# Shaping a minibinder against a GNAT-family acetyltransferase

An arginine stands on one helix of the target, its positive charge just past a greasy run of leucines. Beside that helix lie strands bearing proline and isoleucine side chains. The target is a putative bacterial acetyltransferase of the GNAT family, and the binder is a helical miniprotein of 74 residues.

Target sequence: MPDFTFTHRPLETSDLPALCSFPRTAEELFFMFPKANWPVTPGQLGEAAAQRREPTVFLCDETIAGYANILAWEHGNFCEAGNVVVAPAMRRRGLASHMMQTMEVKARDNYAARRLKVSCFSMNVGGLLLYSRLGFLPTGIAPRNGPNGAPHALIHLEKNIPGVS

Starting binder: VDDADSAFADDLDDEDFRTLARLLQRLDRHFDISRFGPLGRLFRAASSRLPSSERREALREALRDDGADAAGDD

Predicted complex (target, then binder):
Amino acid sequence: MPDFTFTHRPLETSDLPALCSFPRTAEELFFMFPKANWPVTPGQLGEAAAQRREPTVFLCDETIAGYANILAWEHGNFCEAGNVVVAPAMRRRGLASHMMQTMEVKARDNYAARRLKVSCFSMNVGGLLLYSRLGFLPTGIAPRNGPNGAPHALIHLEKNIPGVS
Amino acid sequence: VDDADSAFADDLDDEDFRTLARLLQRLDRHFDISRFGPLGRLFRAASSRLPSSERREALREALRDDGADAAGDD
């Protein structure tokens, strides 16, 4: 197995076309960006990034492989991660775990956050498993229609950030 | 929201099912998740004592969004 070095940097406008290719279907887009229209465009991702914090591109060696940002924040309290997506070829290789640990460090260091929040659709079993393995615990549930209108749920999850309180 | 590792339900092993069941059990402790249609079926599938292949099929059924053909809630 080749050695991968995971790195990250701020989003640049030139990254947006590659990020648009990561969701392979309208369903995958819905899970990471439910307000977007399929197919997602650089404009849609760019507008979301402009309204959010810490838009972060993740690389395996020098290849763009993942993306996340902070969609909600309150200094001294919490950050909420969003637009979490991994390139299909890099899935199930530990990158998503690295990404969430990185966002946790950013939440702690830049926002003094005591909690990291995520929301995950009930159909997104991979996301639920990822967050559960990372120590996130469910804190709430809201009814939401799935990508084809079927009744599903948006599950709210949180993880305490050690070393702040 | 997140789609980092959700590409294939077919790759779930027994530990994945236990992890999912624990998450849903914790959520159900504070909320009645059975009223969220497929979520209740997902919980029952993940918590079943069935062999792994049958649990995977039950999970696919719970994730399949064809509720128009199903009898109401269980």

All structures and outcomes here are predictions from a model, and none has been measured. Every swap is made in the binder, and each round is compared with the running best, initially the starting design.

## The N-terminal tail and its neighbouring helices

Binder D3 and D5, in the tail, only graze the target around R91, and S6 has no lasting contact. Would you keep the D3E/D5Q/S6A variant or drop it? Either way, predicted binding hardly shifts, so the starting design stays. The pose moves and Q5 hydrogen-bonds to target E27, while E3 and A6 find no steady partner. A new hydrogen bond need not mean a better design.

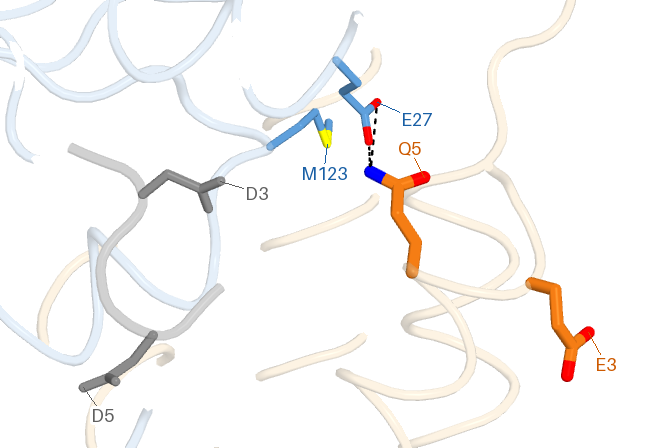
D5Q and D3E near target E27 and M123, with old side chains in gray, new ones in orange and target residues in blue. Each close-up shows one of several predicted models, with close polar atoms joined by dashes; the discussion ignores those that don't recur across predictions.

D16, in binder helix 2, rests on target L129 and forms a salt bridge with R133. Does the D16N variant still hold onto the target as well as before? No, it is predicted to hold on less well, and is set aside. N16 still meets L129, but the salt bridge is gone. Asparagine is about the size of aspartate, so the missing charge is the likely cause.

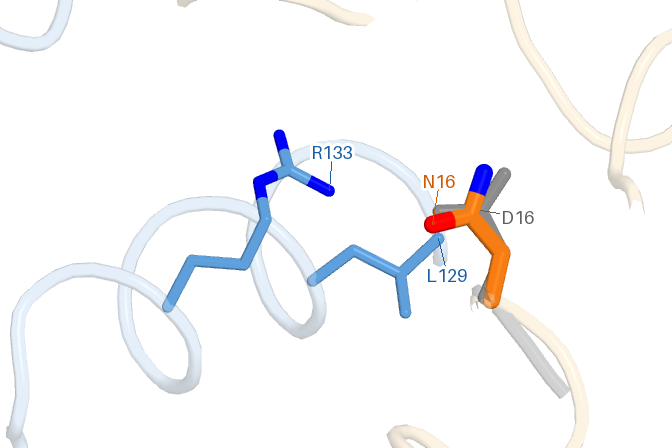
D16N beside target L129 and R133.

Binder D2 brushes the target near M32 and V84, R26 lies against target L137 and P138, and D65 hydrogen-bonds to target N148. How would D2F/R26N/D65S change the interaction? It likely wouldn't, and the starting design remains. F2 settles against target E28, F31 and R91 and forms backbone hydrogen bonds with V84 and V86. However, N26 keeps only P138 and S65 loses its partner, so gains and losses may cancel.

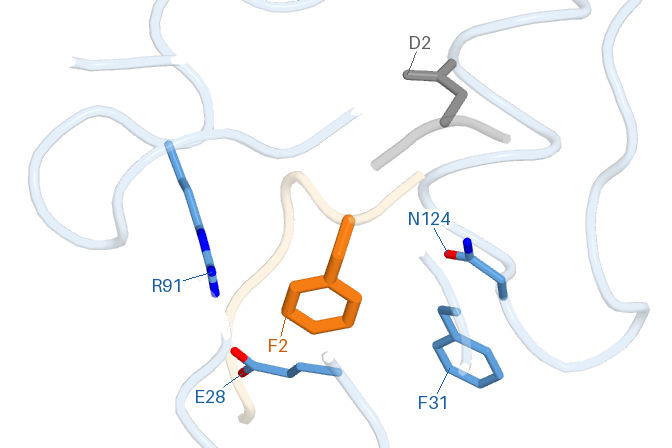
D2F among target E28, F31, R91 and N124.

A7, in binder helix 1, has no regular contact with the target. What's the verdict on A7Q? Neutral: computed binding is about unchanged, and the swap is not adopted. Although the pose moves, Q7 also stays clear of the target, which probably explains the indifference.

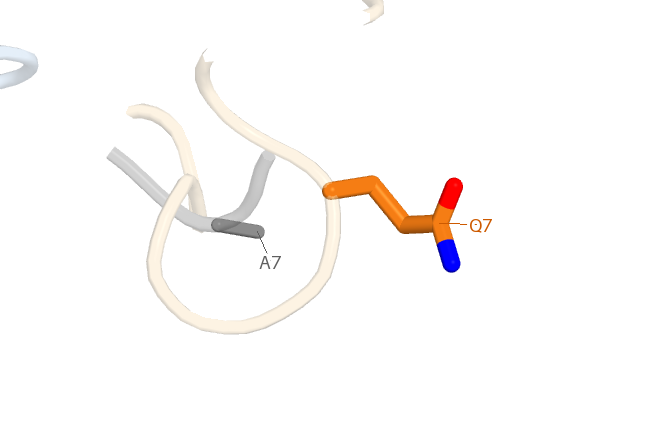
A7Q, with no target residue close enough to draw.

Binder D2 still only skims the target. Is D2H likely to gain or lose affinity? Likely neither, and the running best stands. H2 lies against target E28, F31 and M32 and hydrogen-bonds to the E28 backbone. Elsewhere, binder D65 loses its bond to target N148, which may offset the closer fit.

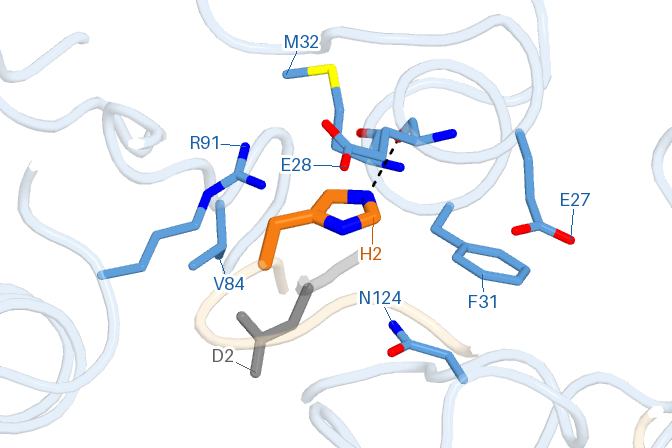
D2H among target E28, F31, M32, V84 and R91.

## The loop after helix 2 and the ends of the chain

The binder's own F31 covers target T139, G140 and I141. Binder D3 grazes the target near R91, and L42 does so at S122 and V125. Would you keep D3E/F31Y/L42G or drop it? Drop it; predicted binding suffers badly. The model finds no reliable placement for the binder. Tyrosine may push a hydroxyl into a snug contact, and glycine may loosen helix 3, but neither is tested alone.

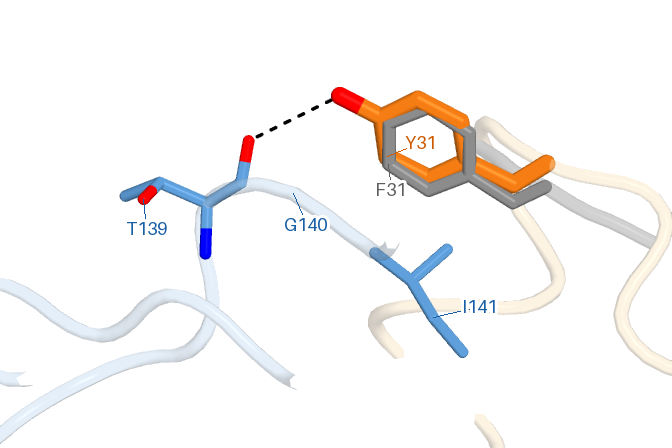
Binder swap F31Y beside target T139, G140 and I141.

Binder D2 touches the target lightly, D11 just reaches target R92, T19 sits on target L129, and D74 has no steady partner. Does D2S/D11E/T19M/D74R hold on as well as before? Yes, and it is predicted to hold even better, becoming the running best.

S2 hydrogen-bonds to the backbone of target E28, touches M32 and pairs its own backbone with V84 and V86. Binder V1 gains contacts with target N124 and G127. The longer E11 forms a salt bridge with target R92, and M19 stretches across L129, S132 and R133, while R74 stays free. Several of these changes could help, and this round cannot separate them.

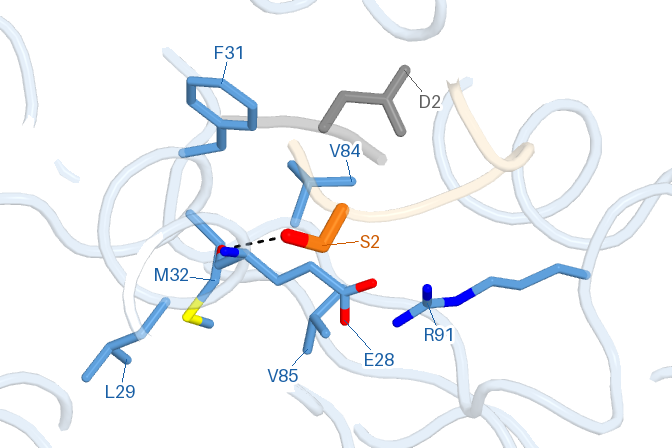
D2S among target E28, M32, V84 and R91.

Binder S2 now lies along target E28, M32, V84 and V86. How would S2D change the interaction? It is predicted to weaken it greatly, so serine stays. The pose shifts, D2 has no stable contact, and binder V1 loses its hold on target F31, V84 and N124. Aspartate's charge may be unwelcome near target E28. The starting design managed with aspartate, but in this background serine appears important for seating the tail.

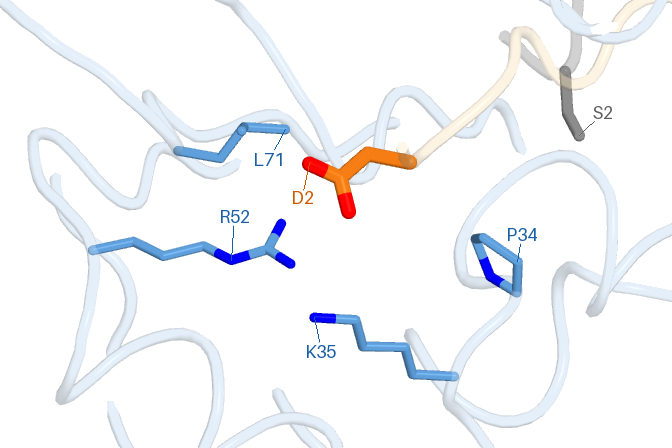
S2D with target P34, K35, R52 and L71.

## Helix 2 and the surrounding contacts

Binder D16 still pairs with target R133 and leans on L129. What's the verdict on D16E? Strongly unfavourable, with far weaker predicted binding, so aspartate is retained. No dependable pose emerges, even though the charge is preserved. Together with the asparagine result, this suggests the position needs both a negative charge and a short reach.

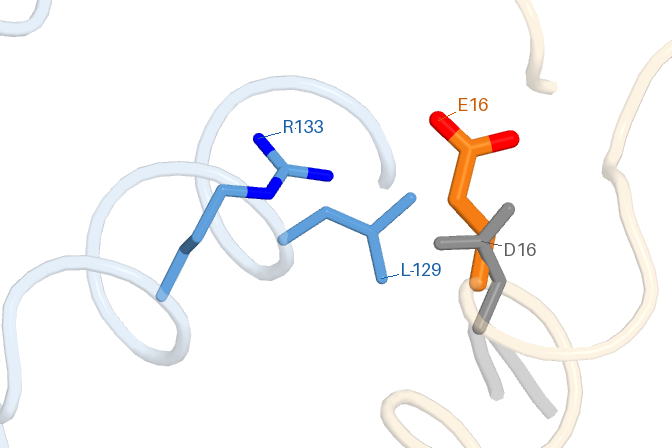
D16E beside target L129 and R133.

Binder L20 and L23 press on target L128, with L23 also meeting P138. Binder F36 covers target I141, P143 and A153. Is L20F/L23Y/F36V likely to gain or lose affinity? Likely to lose a great deal, and it is discarded. The model cannot settle on a complex. Aromatic rings may crowd L128 while valine leaves the strand surface underfilled, though the blame cannot be divided.

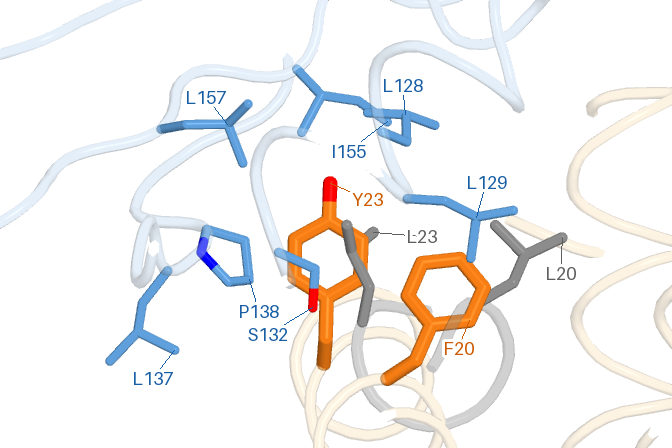
L23Y and L20F near target L128, L129, P138 and I155.

Binder F8 rests on target G126 and L129, and L23 on target L128 and P138. Binder D5 and I33 make only glancing contact, at target R91 and R92 and at I141 respectively. Would you keep D5S/F8Y/L23Y/I33V or drop it? Drop it; computed binding falls steeply.

In a shifted pose, S5 hydrogen-bonds to the backbone of target M123, Y8 bonds to R92, and Y23 extends to I155 and L157. V33 makes no lasting contact. Meanwhile, binder V1 loses target F31 and V84, and S2 loses its bond to E28. The new contacts may come at the cost of unseating the tail.

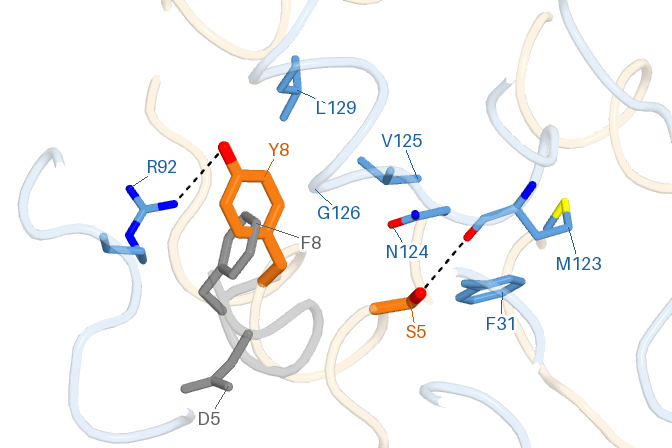
D5S and F8Y near target R92, M123, V125, G126 and L129.

Binder V1 tucks against target V84, G127 and Y131, with its backbone bonded to target F31 and N124. Binder D5 skims target R91 and R92, R26 lies on L137 and P138, and the binder's F31 covers G140 and I141. Does V1Y/D5Q/R26Y/F31L hold on as well as before? No, it is predicted to hold far less well, and is not kept. No convincing pose is found. D5Q was part of a neutral round, so suspicion leans toward the other swaps, such as a bulky tyrosine in valine's niche.

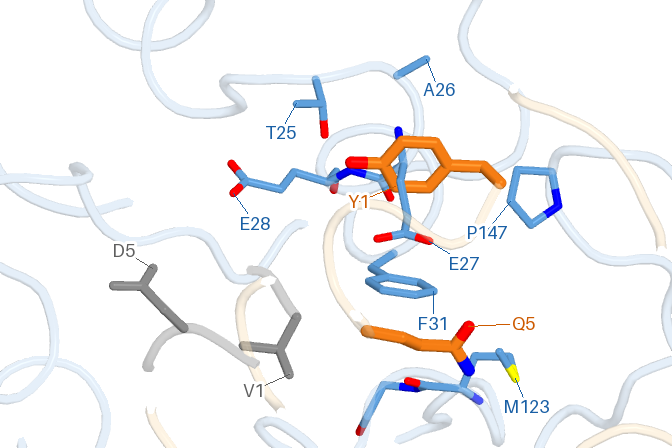
V1Y and D5Q near target E27, E28, F31 and N124.

Binder L20 makes a leucine-to-leucine contact with target L128. How would L20D change the interaction? The model expects it to weaken sharply, so leucine stays. The variant has no well-defined pose. Aspartate probably gives up hydrophobic packing and places a charge where water cannot easily stabilize it.

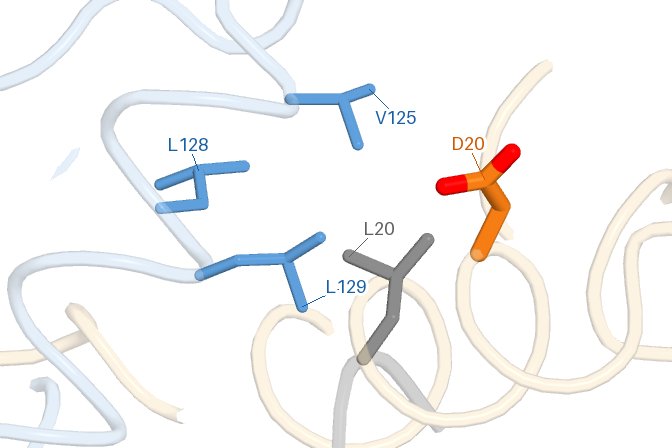
L20D beside target V125, L128 and L129.

Binder L23 sits on target L128 and P138, L39 meets target S122, and G67 just brushes target A150. What's the verdict on L23Y/L39H/G67E? Very unfavourable, with much weaker modelled binding, and the running best is unchanged. The binder cannot be placed with confidence. Every variant with L23Y has fared badly, hinting that tyrosine is too large here, but it always comes with other swaps.

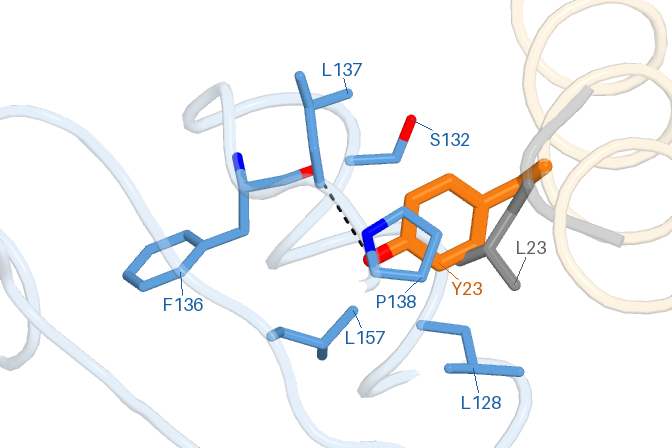
L23Y near target L128, S132, P138 and L157.

Binder E11 pairs with target R92, L20 touches L128, and the binder's F31 lies over target G140 and I141. Binder A70 has no steady contact. Is E11D/L20A/F31L/A70V likely to gain or lose affinity? Likely to lose heavily, so it is left behind. Again there is no trustworthy pose. Shortening several contacting side chains at once could leave gaps and strain the salt bridge, though no single swap is shown to be responsible.

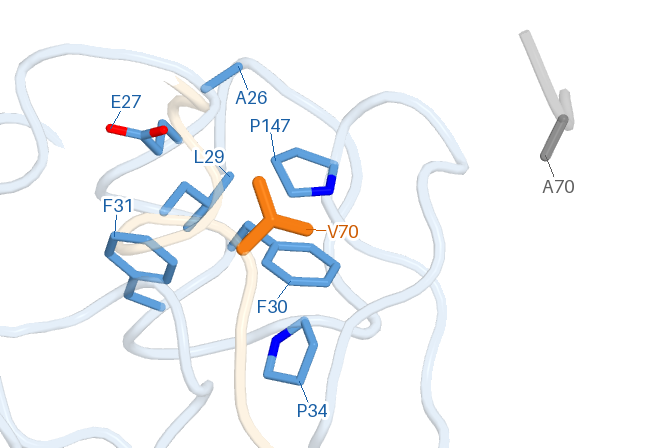
A70V near target E27, F30, F31 and P147.

## Helices 3 and 4 and the edge of helix 2

P38, in binder helix 3, touches target M123 and H152. Would you keep P38L or drop it? Keep it; predicted binding improves, and this becomes the running best. The pose adjusts, and L38 rests on M123 alone. Binder S2 gains packing against target E28 but loses its backbone bond to V86, and D3 leaves target A96. These contacts do not clearly explain the gain. Leucine may simply suit the helix, or the greasy methionine, better than rigid proline does.

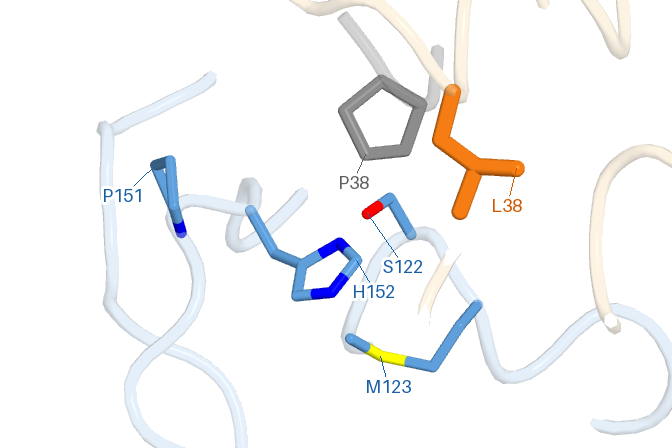
P38L near target S122, M123 and H152.

L63, in binder helix 4, nestles against target M123 and V125. Does L63V hold on as well as before? No, its predicted hold is far weaker, so leucine is retained. V63 loses M123 and scarcely reaches V125. Binder F8 also slides from target R92 and G126 toward V125, and S2 leaves target M32. Valine is hydrophobic but probably too short, and it is less comfortable in a helix.

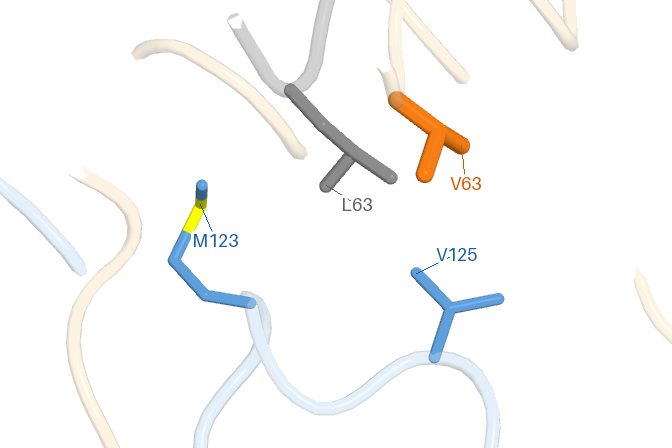
L63V beside target M123 and V125.

Binder D66 lies against target H152, while G40 and D73 have no lasting contacts. How would G40Y/D66S/D73R change the interaction? It is predicted to strengthen it, and all three swaps join the running best. Y40 and R73 stay off the target and S66 only grazes H152, but binder L39 gains contact with target I155. The benefit may be indirect, through a steadier helix 3 or reduced negative charge, and no one swap can be credited.

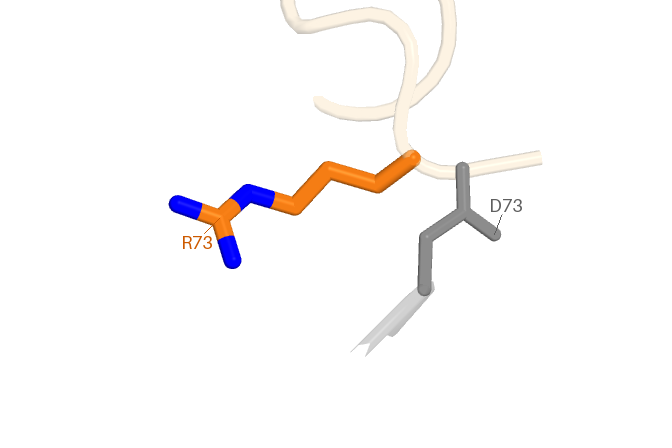
D73R, with no target residue close enough to draw.

Binder M19 spans target L129, S132 and R133. What's the verdict on M19V? Neutral: predicted binding is essentially unchanged, and methionine stays. V19 loses S132 but keeps L129 and R133, while binder D3 picks up target A96 and L23 picks up P138. Methionine's full length appears to be dispensable.

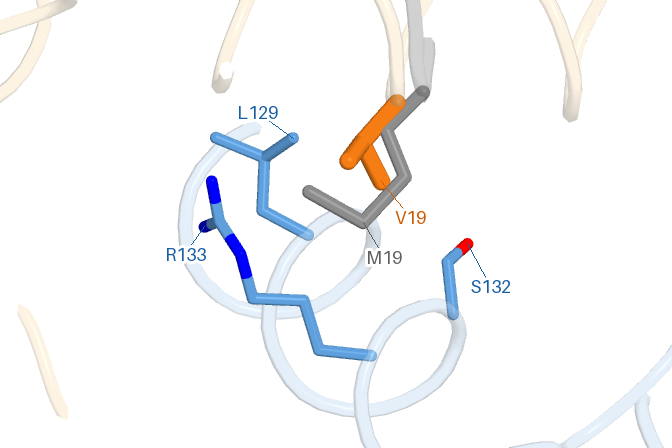
M19V beside target L129, S132 and R133.

## What this target wants

The best design overall carries D2S/D11E/T19M/P38L/G40Y/D66S/D73R/D74R. Its predicted binding is far better than that of the start, and its interface is modelled with confidence.

Final binder: VSDADSAFADELDDEDFRMLARLLQRLDRHFDISRFGLLYRLFRAASSRLPSSERREALREALRDSGADAAGRR

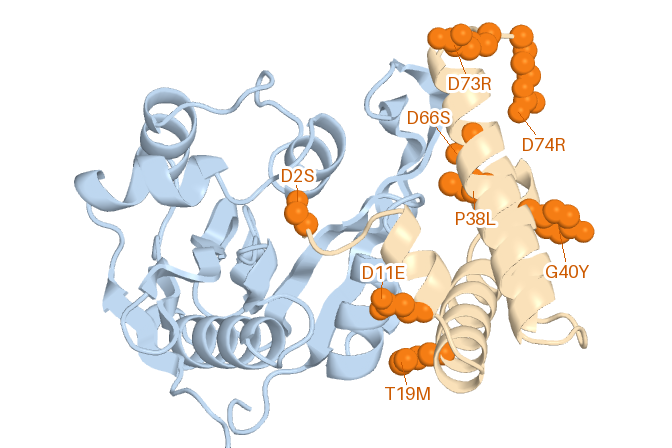
The final complex, with the target in pale blue, the binder in pale orange and side chains that differ from the start as orange spheres.

The predictions favor a well-seated N-terminal tail, with binder V1 against target V84, G127 and Y131, and a small, uncharged S2 bonding to the target backbone at E28 and V84. They also favor acids facing the target's arginines. Binder D16 needs both its charge and its short length opposite R133, while E11 reaches R92, although its contribution is not isolated.

The rest of the modelled interface is largely hydrophobic. Binder F8 and M19 cover target L129, with valine also acceptable at 19. Leucines at binder 20 and 23 suit the area around target L128, although L20 shows no steady contact in the final model. Binder L27, F31, F36 and L39 surround target I141, and leucines at 38 and 63 fit against target M123.

The clearest things to avoid are aspartate at binder 2 or 20, asparagine or glutamate at 16, and valine at 63. Tyrosine at 23 and replacements for binder F31 are also suspect, though only from combined swaps. Above all, the predictions favor side chains that fit without dislodging the contacts already in place.